Redesigning a nanobody against an archaeal DUF2283 protein

The target, a DUF2283 domain-containing protein from Archaea: MAEEKTPMGAVKTRIPLYSAGFDEKGHILLCEEGICLKTDEESVKVPYSYVKEVQKVKDLPLAKVLVAIELYDQVGAKVNVEVGMADMHYNELKRACGK

The starting nanobody: QVQLVESGGGLVQAGGSLRLSCAASERTDDFGLMGWFRQAPGKEREFVAAIILSRGTTDYADSVKGRFTISRDNNKNTISLQMNSLKPEDTAVYYCAANRFVYNPDNRNRYKHWGQGTQVTVSS

Here is the predicted structure of the unmutated complex.
């Protein structure tokens, strides 16, 4: 698990993502060189420099937060996404992306 | 399987109004994003309006700003599109769309669930 490799390098952390219904519906992998974001509807693998904003939108039950992420995808298109995650993972994501 | 059913389409004179509704087979709080797209003959499906259900924030295509209003109805399964000051250029099939996560609201490729469409015709 800790040695898993991706186009963005070895995986350091797996952040579970929660939909509006609070079911786990995806993940972010914090990798050596960037993030891999995967949901049922989206797959984005980009360097940390492509992540432009990581902001808490609001608190959610059970120590989770709704997080807005703005990034550029692999073809340079702007992507804005909102996902739920544990509060500790939000802080870790912000630090990894320098936000 | 998620089902979205549009209603409220019809024929109206220019300057008139219509209210479209979209009924979802699941509660709208199971979605992060719902919106409306439209398709005129010979053209691609284009963005009209969206609502981010977590915040109640809305986004509109420039061509409809100030004339159209998207809202969540008190019925938890329904969103609506109030269309005022209609123009012949608004003639199209209007589609309801939804996604479980919030993505760019104006990108039709991010919406996983679609209705069958309802025809809106604006006569001059």
């Amino acid at each position: 698990m800790a040695e898993e490799k991706t186009p963005m390098g070895a995986v350091k952390t797996r952040i579970p993502l929660y939909s509006a219904g609070f079911d786990e519906k995806g993940h972010i992998l914090l990798c050596e060189e960037g993030i891999c974001l995967k949901t049922d509807e989206e797959s984005v693998k980009v360097p940390y420099s492509y992540v432009k904003e990581v902001q808490k939108v609001k608190d959610l039950p059970l120590a989770k937060v709704l997080v807005a992420i703005e990034l550029y995808d692999q073809v340079g298109a702007k992507v804005n996404v909102e996902v739920g995650m544990a509060d500790m993972h939000y802080n870790e994501l912000k630090r990894a992306c320098g936000k | 399987q998620v089902q979205l059913v549009e209603s409220g389409g019809g024929l109206v004179q220019a300057g008139g109004s219509l209210r479209l509704s979209c009924a979802a087979s699941e509660r709208t709080d199971d979605f992060g994003l719902m919106g409306w797209f439209r398709q005129a003959p010979g053209k691609e499906r284009e963005f009209v309006a969206a609502i981010i259900l977590s915040r109640g924030t809305t986004d509109y295509a420039d061509s409809v700003k100030g004339r159209f209003t998207i809202s969540r109805d008190n019925n938890k399964n329904t969103i609506s599109l109030q269309m005022n000051s209609l123009k012949p250029e608004d003639t199209a099939v209007y589609y309801c769309a939804a996604n479980r996560f919030v993505y760019n609201p104006d990108n039709r490729n991010r919406y996983k669930h679609w209705g069958q469409g309802t025809q809106v015709t604006v006569s001059s």

The site is a patch of strands and neighboring loops on the target. It offers greasy surface at Tyr18, Val79, Val81 and Val83, acidic side chains at Glu41, Glu42 and Glu82, and a positive charge at Lys25. The nanobody reaches it mostly through CDR3, with help from CDR2. Residues are numbered sequentially along each chain, not by an antibody scheme, and every swap is in the binder.

All the structures and binding outcomes here are computed predictions, not measurements. Each trial is compared with the parent sequence, meaning the best design up to that point.

Trial 1 makes F101Y and V102N in CDR3, and the result is a poorer predicted binder. In the parent, Phe101 lies against the target's Tyr18, Ser19, Lys25, Thr39 and Val83, while Val102 rests on target Glu82 and pairs with it backbone to backbone. Both swaps add polarity to this close fit. The variant cannot be placed with confidence, so the contacts don't reveal which swap matters.

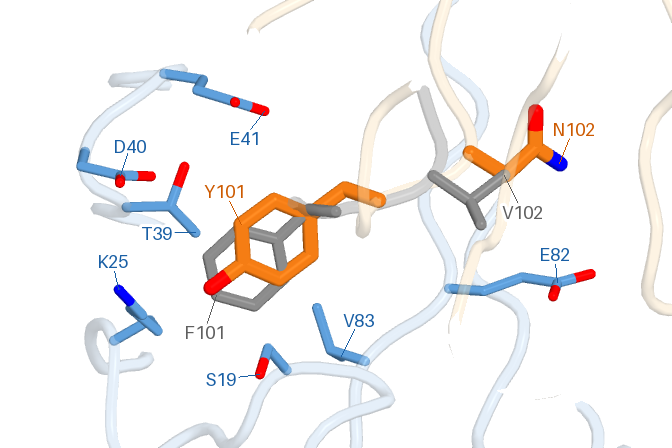
F101Y and V102N near target Lys25, Thr39 and Glu82, with old side chains in gray, new ones in orange and target residues in blue. Dashes in these pictures mark polar contacts in a single prediction; the description keeps to bonds found in a majority of the models.

Trial 2, Y103F with R110Y in CDR3, gives a far better predicted binder. Phe103 gives up the tyrosine's hydrogen bond to target Thr39, but adds the target's Glu41 and Val79 to its contacts with Glu42 and Val81. Tyr110 trades a salt bridge to target Glu42 for a hydrogen bond and leans on target Glu41. Binder Asn104 loses a hydrogen bond to target Asn80. Broader ring contact may outweigh the lost polar bonds, though neither swap is isolated. Both are carried forward.

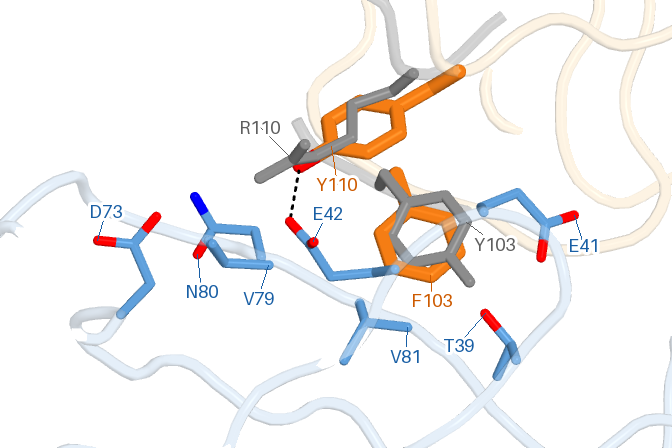
Y103F and R110Y with target Thr39, Glu41, Glu42, Val79 and Val81.

Trial 3 combines F31L in CDR1 with R100S in CDR3 and yields a better predicted binder. Binder residue 31 only grazes target Ala20, before and after. Arg100 had held a positive charge close to target Lys25, whereas Ser100 hydrogen bonds to that lysine, plausibly turning repulsion into attraction. Binder Asp30 also gains hydrogen bonds to target Ser19 and the backbone of Gly21. Both swaps join the parent sequence.

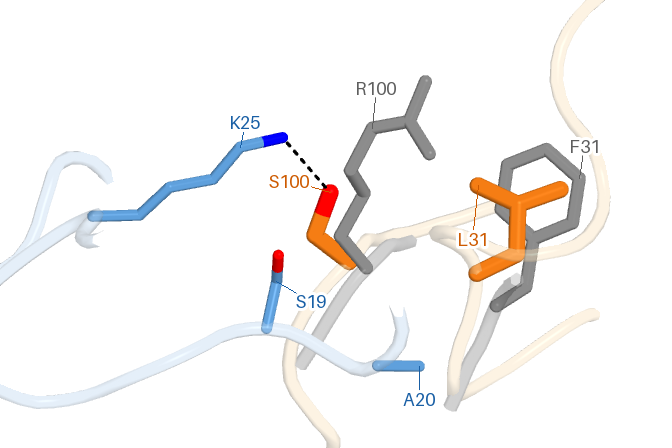
R100S and F31L with target Ser19, Ala20 and Lys25.

Trial 4 brings R55S in CDR2 with S100G and F101L in CDR3, and predicted binding is about the same. Ser55 loses the arginine's contact with target Val57 and its salt bridge to Glu82. Gly100 drops the bond to target Lys25, and Leu101 no longer reaches target Leu17 or Tyr18. A new salt bridge from binder Lys112 to target Asp40 may compensate, or the lost contacts may be worth little. The parent stays.

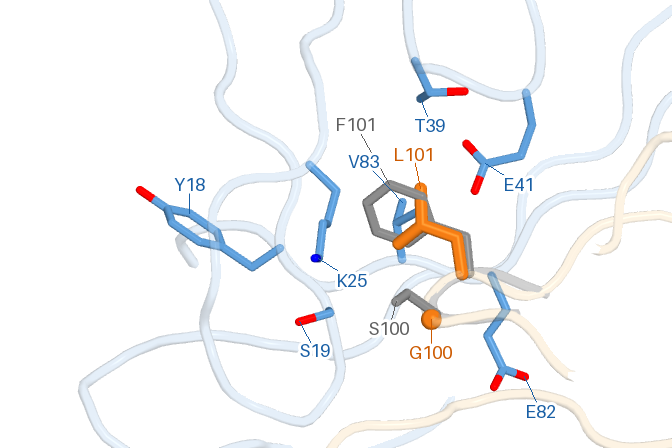
F101L and S100G with target Tyr18, Ser19, Lys25, Thr39 and Val83.

In trial 5, V102L, F103Y and N104I produce a far poorer predicted binder. This stretch of CDR3 runs alongside a target strand, with Val102 pairing to the backbone of target Glu82 and Asn104 bonding to the backbone of target Lys78 and Asn80. Isoleucine has no side-chain amide to offer, and leucine is bulkier than valine. Either could disturb the pairing, but no reliable complex emerges to show it.

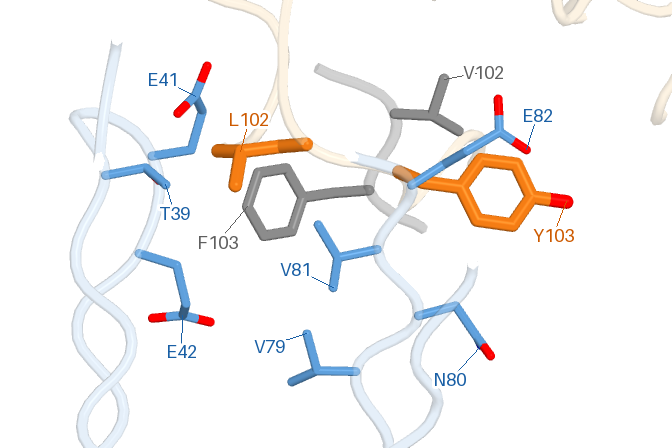
F103Y and V102L, laid onto the earlier design's pose, with target Thr39, Val81 and Glu82.

Trial 6 tries N99D and Y110F in CDR3, and this is a much poorer predicted binder. Asn99 had hydrogen bonded to target Glu41, where Asp99 now sets one negative charge beside another. Phe110 still touches target Glu42 but lacks the hydroxyl to bond with it. Binder Asp30 loses its hydrogen bonds too. The likely lesson is that these glutamates suit hydrogen bond donors.

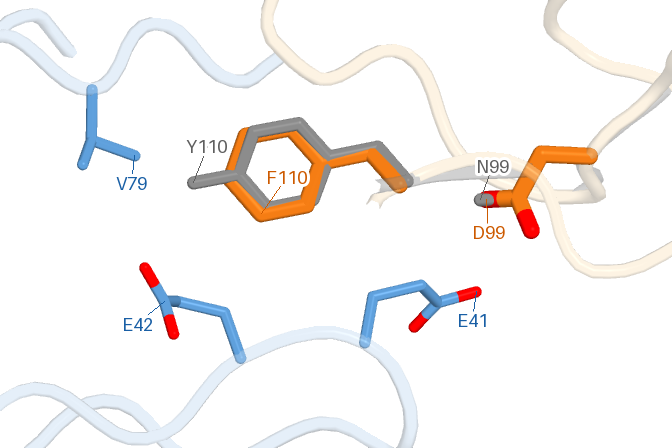
Y110F and N99D with target Glu41, Glu42 and Val79.

With D30S in CDR1 and F103D in CDR3, trial 7 is a far poorer predicted binder. The parent's Asp30 bonds to target Ser19 and Gly21 and forms a salt bridge with Lys25, which serine cannot do. Asp103 would replace a ring with an acid among the target's Glu41, Glu42, Val79 and Val81. Both changes look costly, though the variant's position is too uncertain to check.

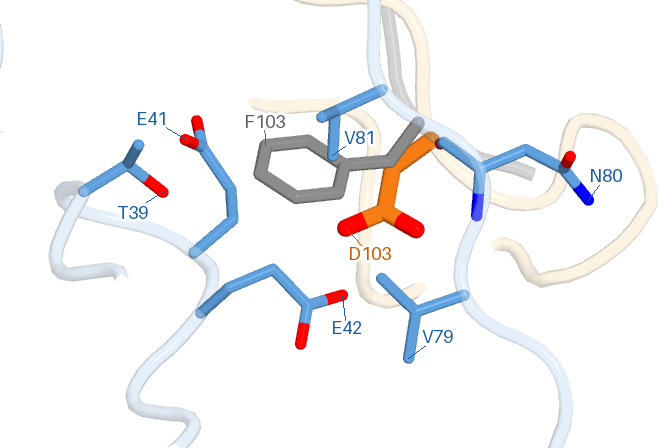
F103D with target Glu41, Glu42, Val79 and Val81.

Trial 8 pairs F103I with N104K and again gives a far poorer predicted binder. Ile103 touches only target Thr39, abandoning the glutamates and valines the ring had covered. Lys104 finds a salt bridge to target Asp73 and touches Val79, but the bonds to the backbone of target Lys78 and Asn80 vanish, as do binder Asp30's hydrogen bonds. A new charge pair seems a poor substitute for a well-seated loop.

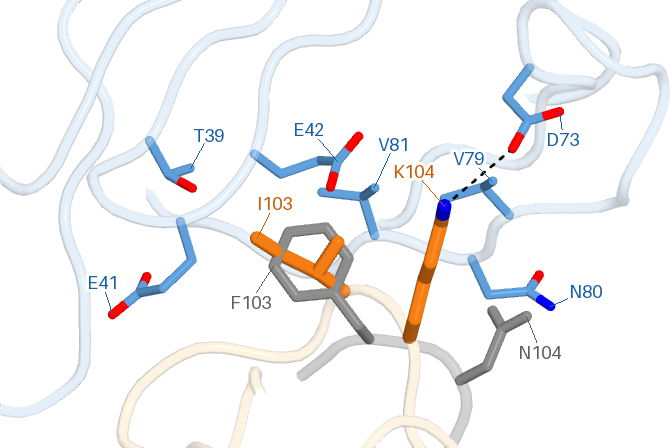
F103I and N104K with target Thr39, Asp73, Val79 and Asn80.

Trial 9's F103Y, N104T and Y110R make a much poorer predicted binder, with no dependable docking. Two of these swaps restore starting residues, undoing trial 2. The third shortens Asn104, which may put the backbone of target Lys78 out of reach. The cost cannot be divided among them.

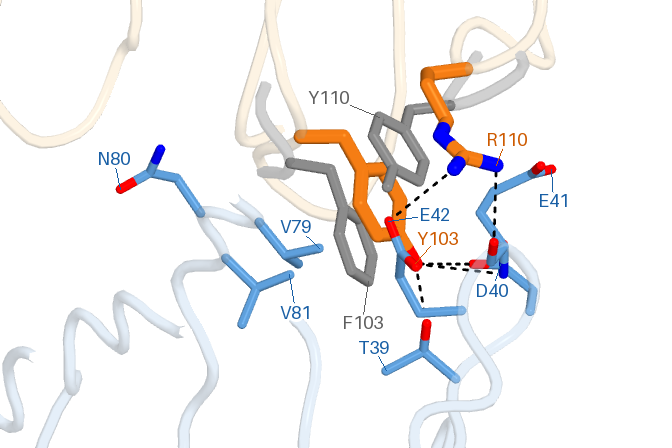
F103Y and Y110R with target Thr39, Glu41, Glu42 and Val81.

V102H and Y110K, in trial 10, give a far poorer predicted binder. Histidine puts a polar ring where compact Val102 met target Glu82. Lysine could in principle attract target Glu42, but it lacks the flat face that Tyr110 laid against that residue. The model settles on no convincing arrangement, so both explanations are tentative.

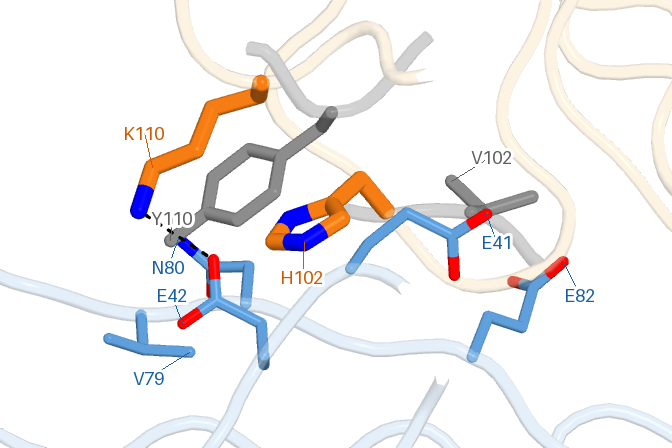
V102H and Y110K with target Glu41, Glu42 and Glu82.

Trial 11 takes N99H with V102H, and the variant is a far poorer predicted binder. His99 would need to reproduce Asn99's hydrogen bond to target Glu41 with a larger, stiffer group. Again the complex is unresolved. His102 is common to this trial and the previous one, which casts suspicion on it without isolating it.

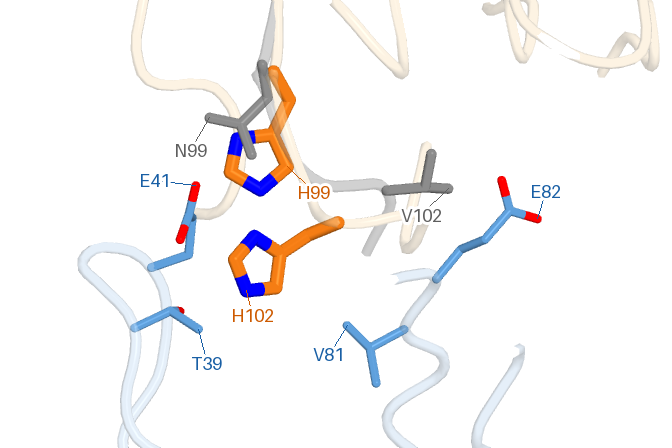
V102H and N99H, laid onto the earlier design's pose, with target Glu41 and Glu82.

Trial 12 introduces T57I in CDR2 with S100Y and K112S in CDR3, for a much poorer predicted binder. Binder residue 57 makes no lasting contact in either form. Tyr100 touches the target's Ser19, Lys25 and Asp40 and bonds to Asp40 through the backbone, but loses serine's bond to Lys25. Ser112 keeps contact with target Asp40 and lets go of Glu41, as do binder Asn99 and Phe103. The bulky tyrosine may be nudging CDR3 away from that glutamate.

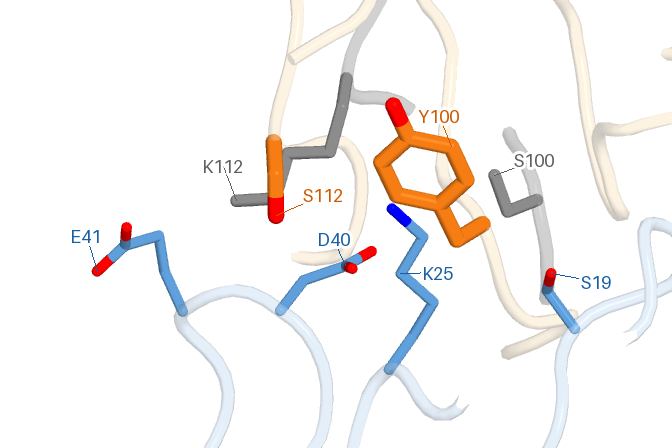
S100Y and K112S with target Ser19, Lys25, Asp40 and Glu41.

In trial 13, S54N in CDR2 and K112W in CDR3 make a far poorer predicted binder. Ser54's hydrogen bond to target Glu82 disappears, and Asn54 merely brushes target Lys58 and Leu66. Trp112 touches target Asp40 and Glu41, as the lysine did. Binder Asn104 gains contact with target Val79, but binder Asp30 loses its hydrogen bonds and salt bridge, suggesting that the disturbance spreads to CDR1.

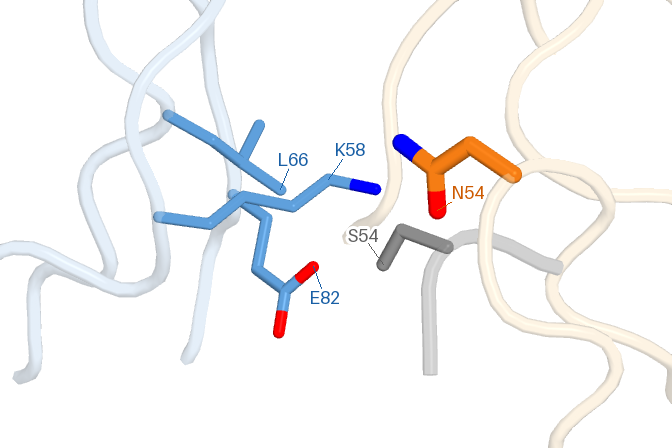
S54N with target Lys58, Leu66 and Glu82.

Trial 14 combines L31I in CDR1 with F103Y and K112L in CDR3, giving a better predicted binder. Tyr103 regains the hydrogen bond to target Thr39 while keeping the ring's contacts with Glu41, Glu42, Val79 and Val81. Leu112 rests on target Glu41 and leaves Asp40, and Ile31 still just skims target Ala20. The added bond is a plausible contributor, but no swap is tested alone. All three are carried forward.

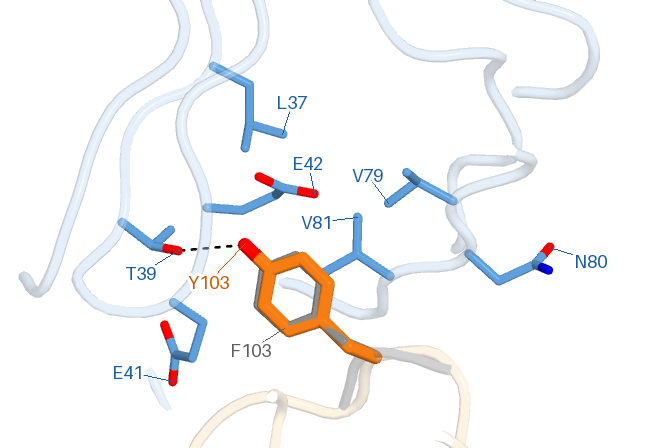
F103Y with target Thr39, Glu41, Glu42, Val79 and Val81.

Trial 15, with D30N in CDR1 and V102I and Y110T in CDR3, is a far poorer predicted binder. Asn30 lacks the charge for a salt bridge to target Lys25. Ile102 adds bulk beside target Glu82, and Thr110 is probably too short to cover target Glu41 and Glu42 as tyrosine did. Each swap keeps some of the old chemistry, yet together they leave no trustworthy binding geometry.

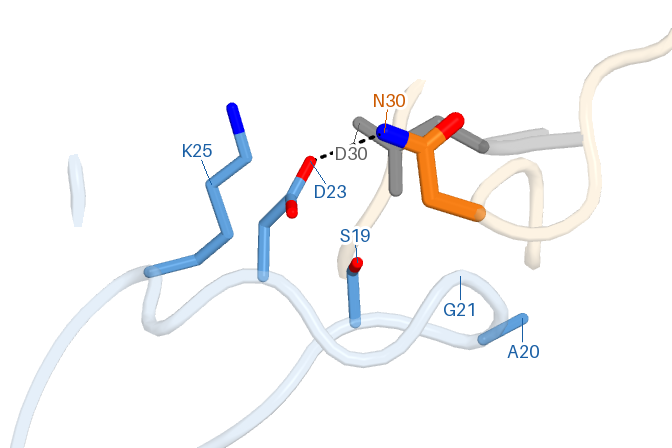
D30N with target Ser19, Ala20, Gly21, Asp23 and Lys25.

F101L and V102R make trial 16 a much poorer predicted binder, and its placement is uncertain. Arginine might seem a natural partner for target Glu82, but Val102 meets that residue through backbone pairing and close contact, which a long side chain could upset. Since Leu101 was tolerated in trial 4, among different swaps, Arg102 is the likelier cause.

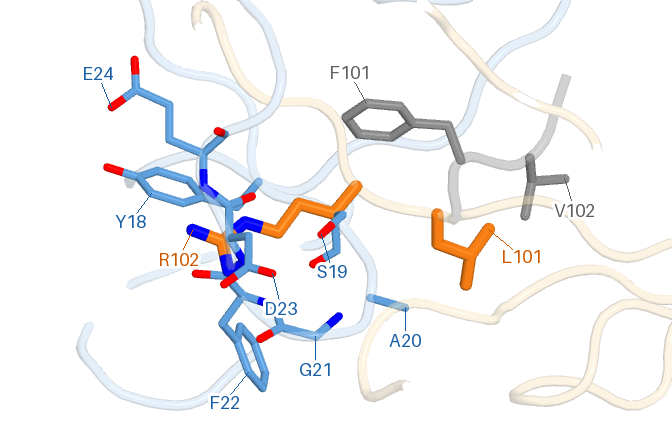
F101L and V102R, laid onto the earlier design's pose, with target Tyr18, Ser19, Ala20 and Gly21.

Trial 17 tests F101H and Y103K, and the outcome is a far poorer predicted binder. Phe101 had covered the target's Leu17, Tyr18 and Val83, and Tyr103 its Val79 and Val81. A smaller polar ring and a charged chain probably suit these greasy surfaces badly, although there is no credible complex to inspect.

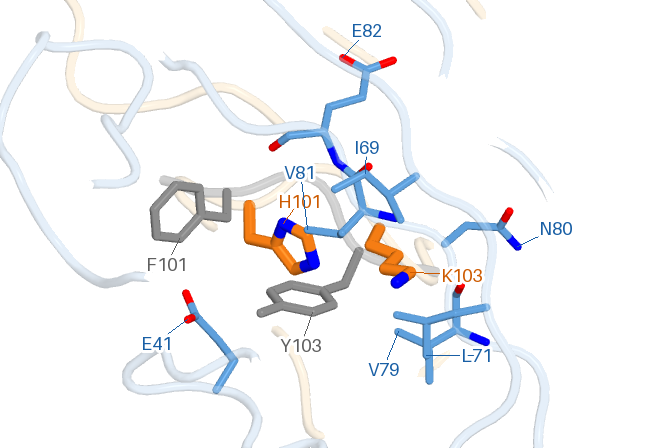
F101H and Y103K, laid onto the earlier design's pose, with target Glu41, Val79, Val81 and Glu82.

Trial 18 makes F101Y and Y103F, leaving predicted binding essentially unchanged. Tyr101 keeps most of the phenylalanine's contacts and adds hydrogen bonds to the backbone of target Leu17 and Lys25. Phe103 loses the bond to target Thr39 but retains its other contacts. The effects may cancel, or both may be small. Room for Tyr101 here also points to V102N as the trouble in trial 1. The parent is kept.

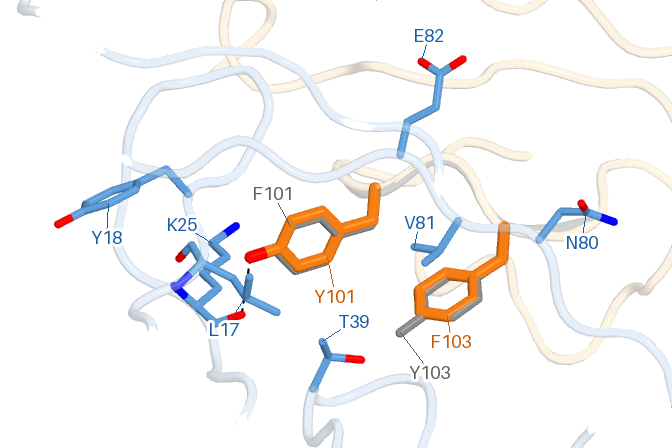
F101Y and Y103F with target Leu17, Tyr18, Lys25, Thr39 and Val81.

Trial 19 changes CDR2 with I52H and S54K, producing a far poorer predicted binder. Ile52 had only light contact with target Glu82, while Ser54 hydrogen bonded to it. Lysine could complement that acid, but it is much longer, and target Lys58 is close by. With no firm placement for the variant, crowding and repulsion remain guesses.

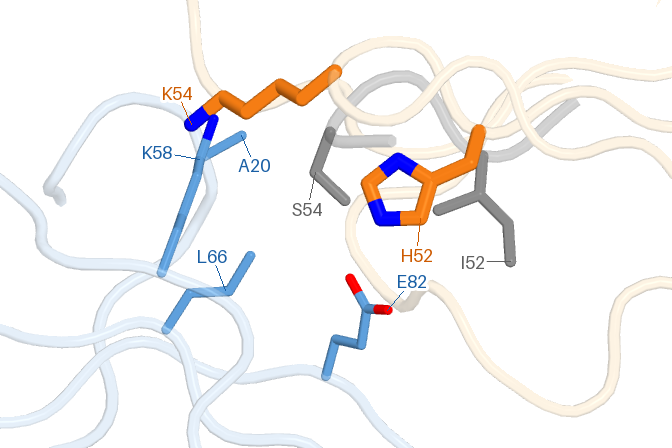
S54K and I52H, laid onto the earlier design's pose, with target Lys58, Leu66 and Glu82.

The best design overall comes from trial 14: QVQLVESGGGLVQAGGSLRLSCAASERTDDIGLMGWFRQAPGKEREFVAAIILSRGTTDYADSVKGRFTISRDNNKNTISLQMNSLKPEDTAVYYCAANSFVYNPDNRNYYLHWGQGTQVTVSS

It differs from the start by F31I, R100S, R110Y and K112L, with Tyr103 back in its original place. It is a far better predicted binder, and its interface is modelled with confidence. CDR1 now contributes, with binder Arg27 forming a salt bridge to target Asp23 and binder Asp29 pairing with the backbone of target Gly21.

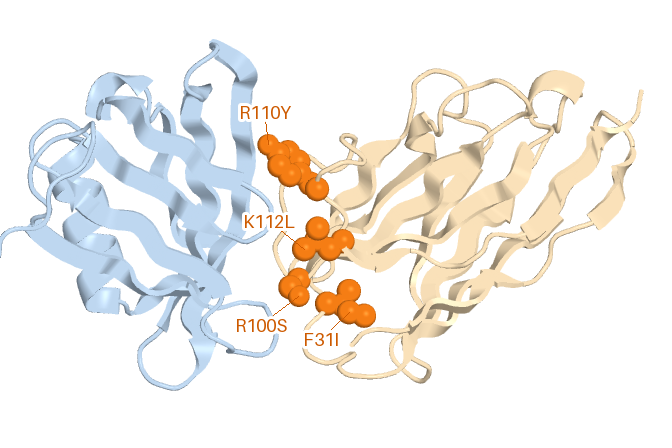
The final complex, with the target in pale blue, the binder in pale orange and side chains that differ from the start as orange spheres.

For this target, the predictions favor a CDR3 that pairs with the strand running from target Lys78 to Glu82. Binder Val102 and Asn104 carry that pairing, and every variant that changes either fares worse, although always alongside other swaps. Binder position 101 suits a hydrophobic side chain, with phenylalanine, tyrosine and leucine all tolerated, while position 103 favors phenylalanine or tyrosine over target Val79 and Val81.

Around this core, the predictions favor neutral hydrogen bond donors at the target's glutamates: binder Asn99 for Glu41, Tyr110 for Glu42 and Ser54 for Glu82. Near target Lys25 they favor an acid at binder position 30 and a small, uncharged residue at 100. Binder positions 31 and 55 appear more forgiving. The changes to avoid are an acid beside target Glu41, a positive charge beside target Lys25, extra bulk at binder positions 54, 100 or 102, and any trade of the ring at 103 or 110 for a charged side chain.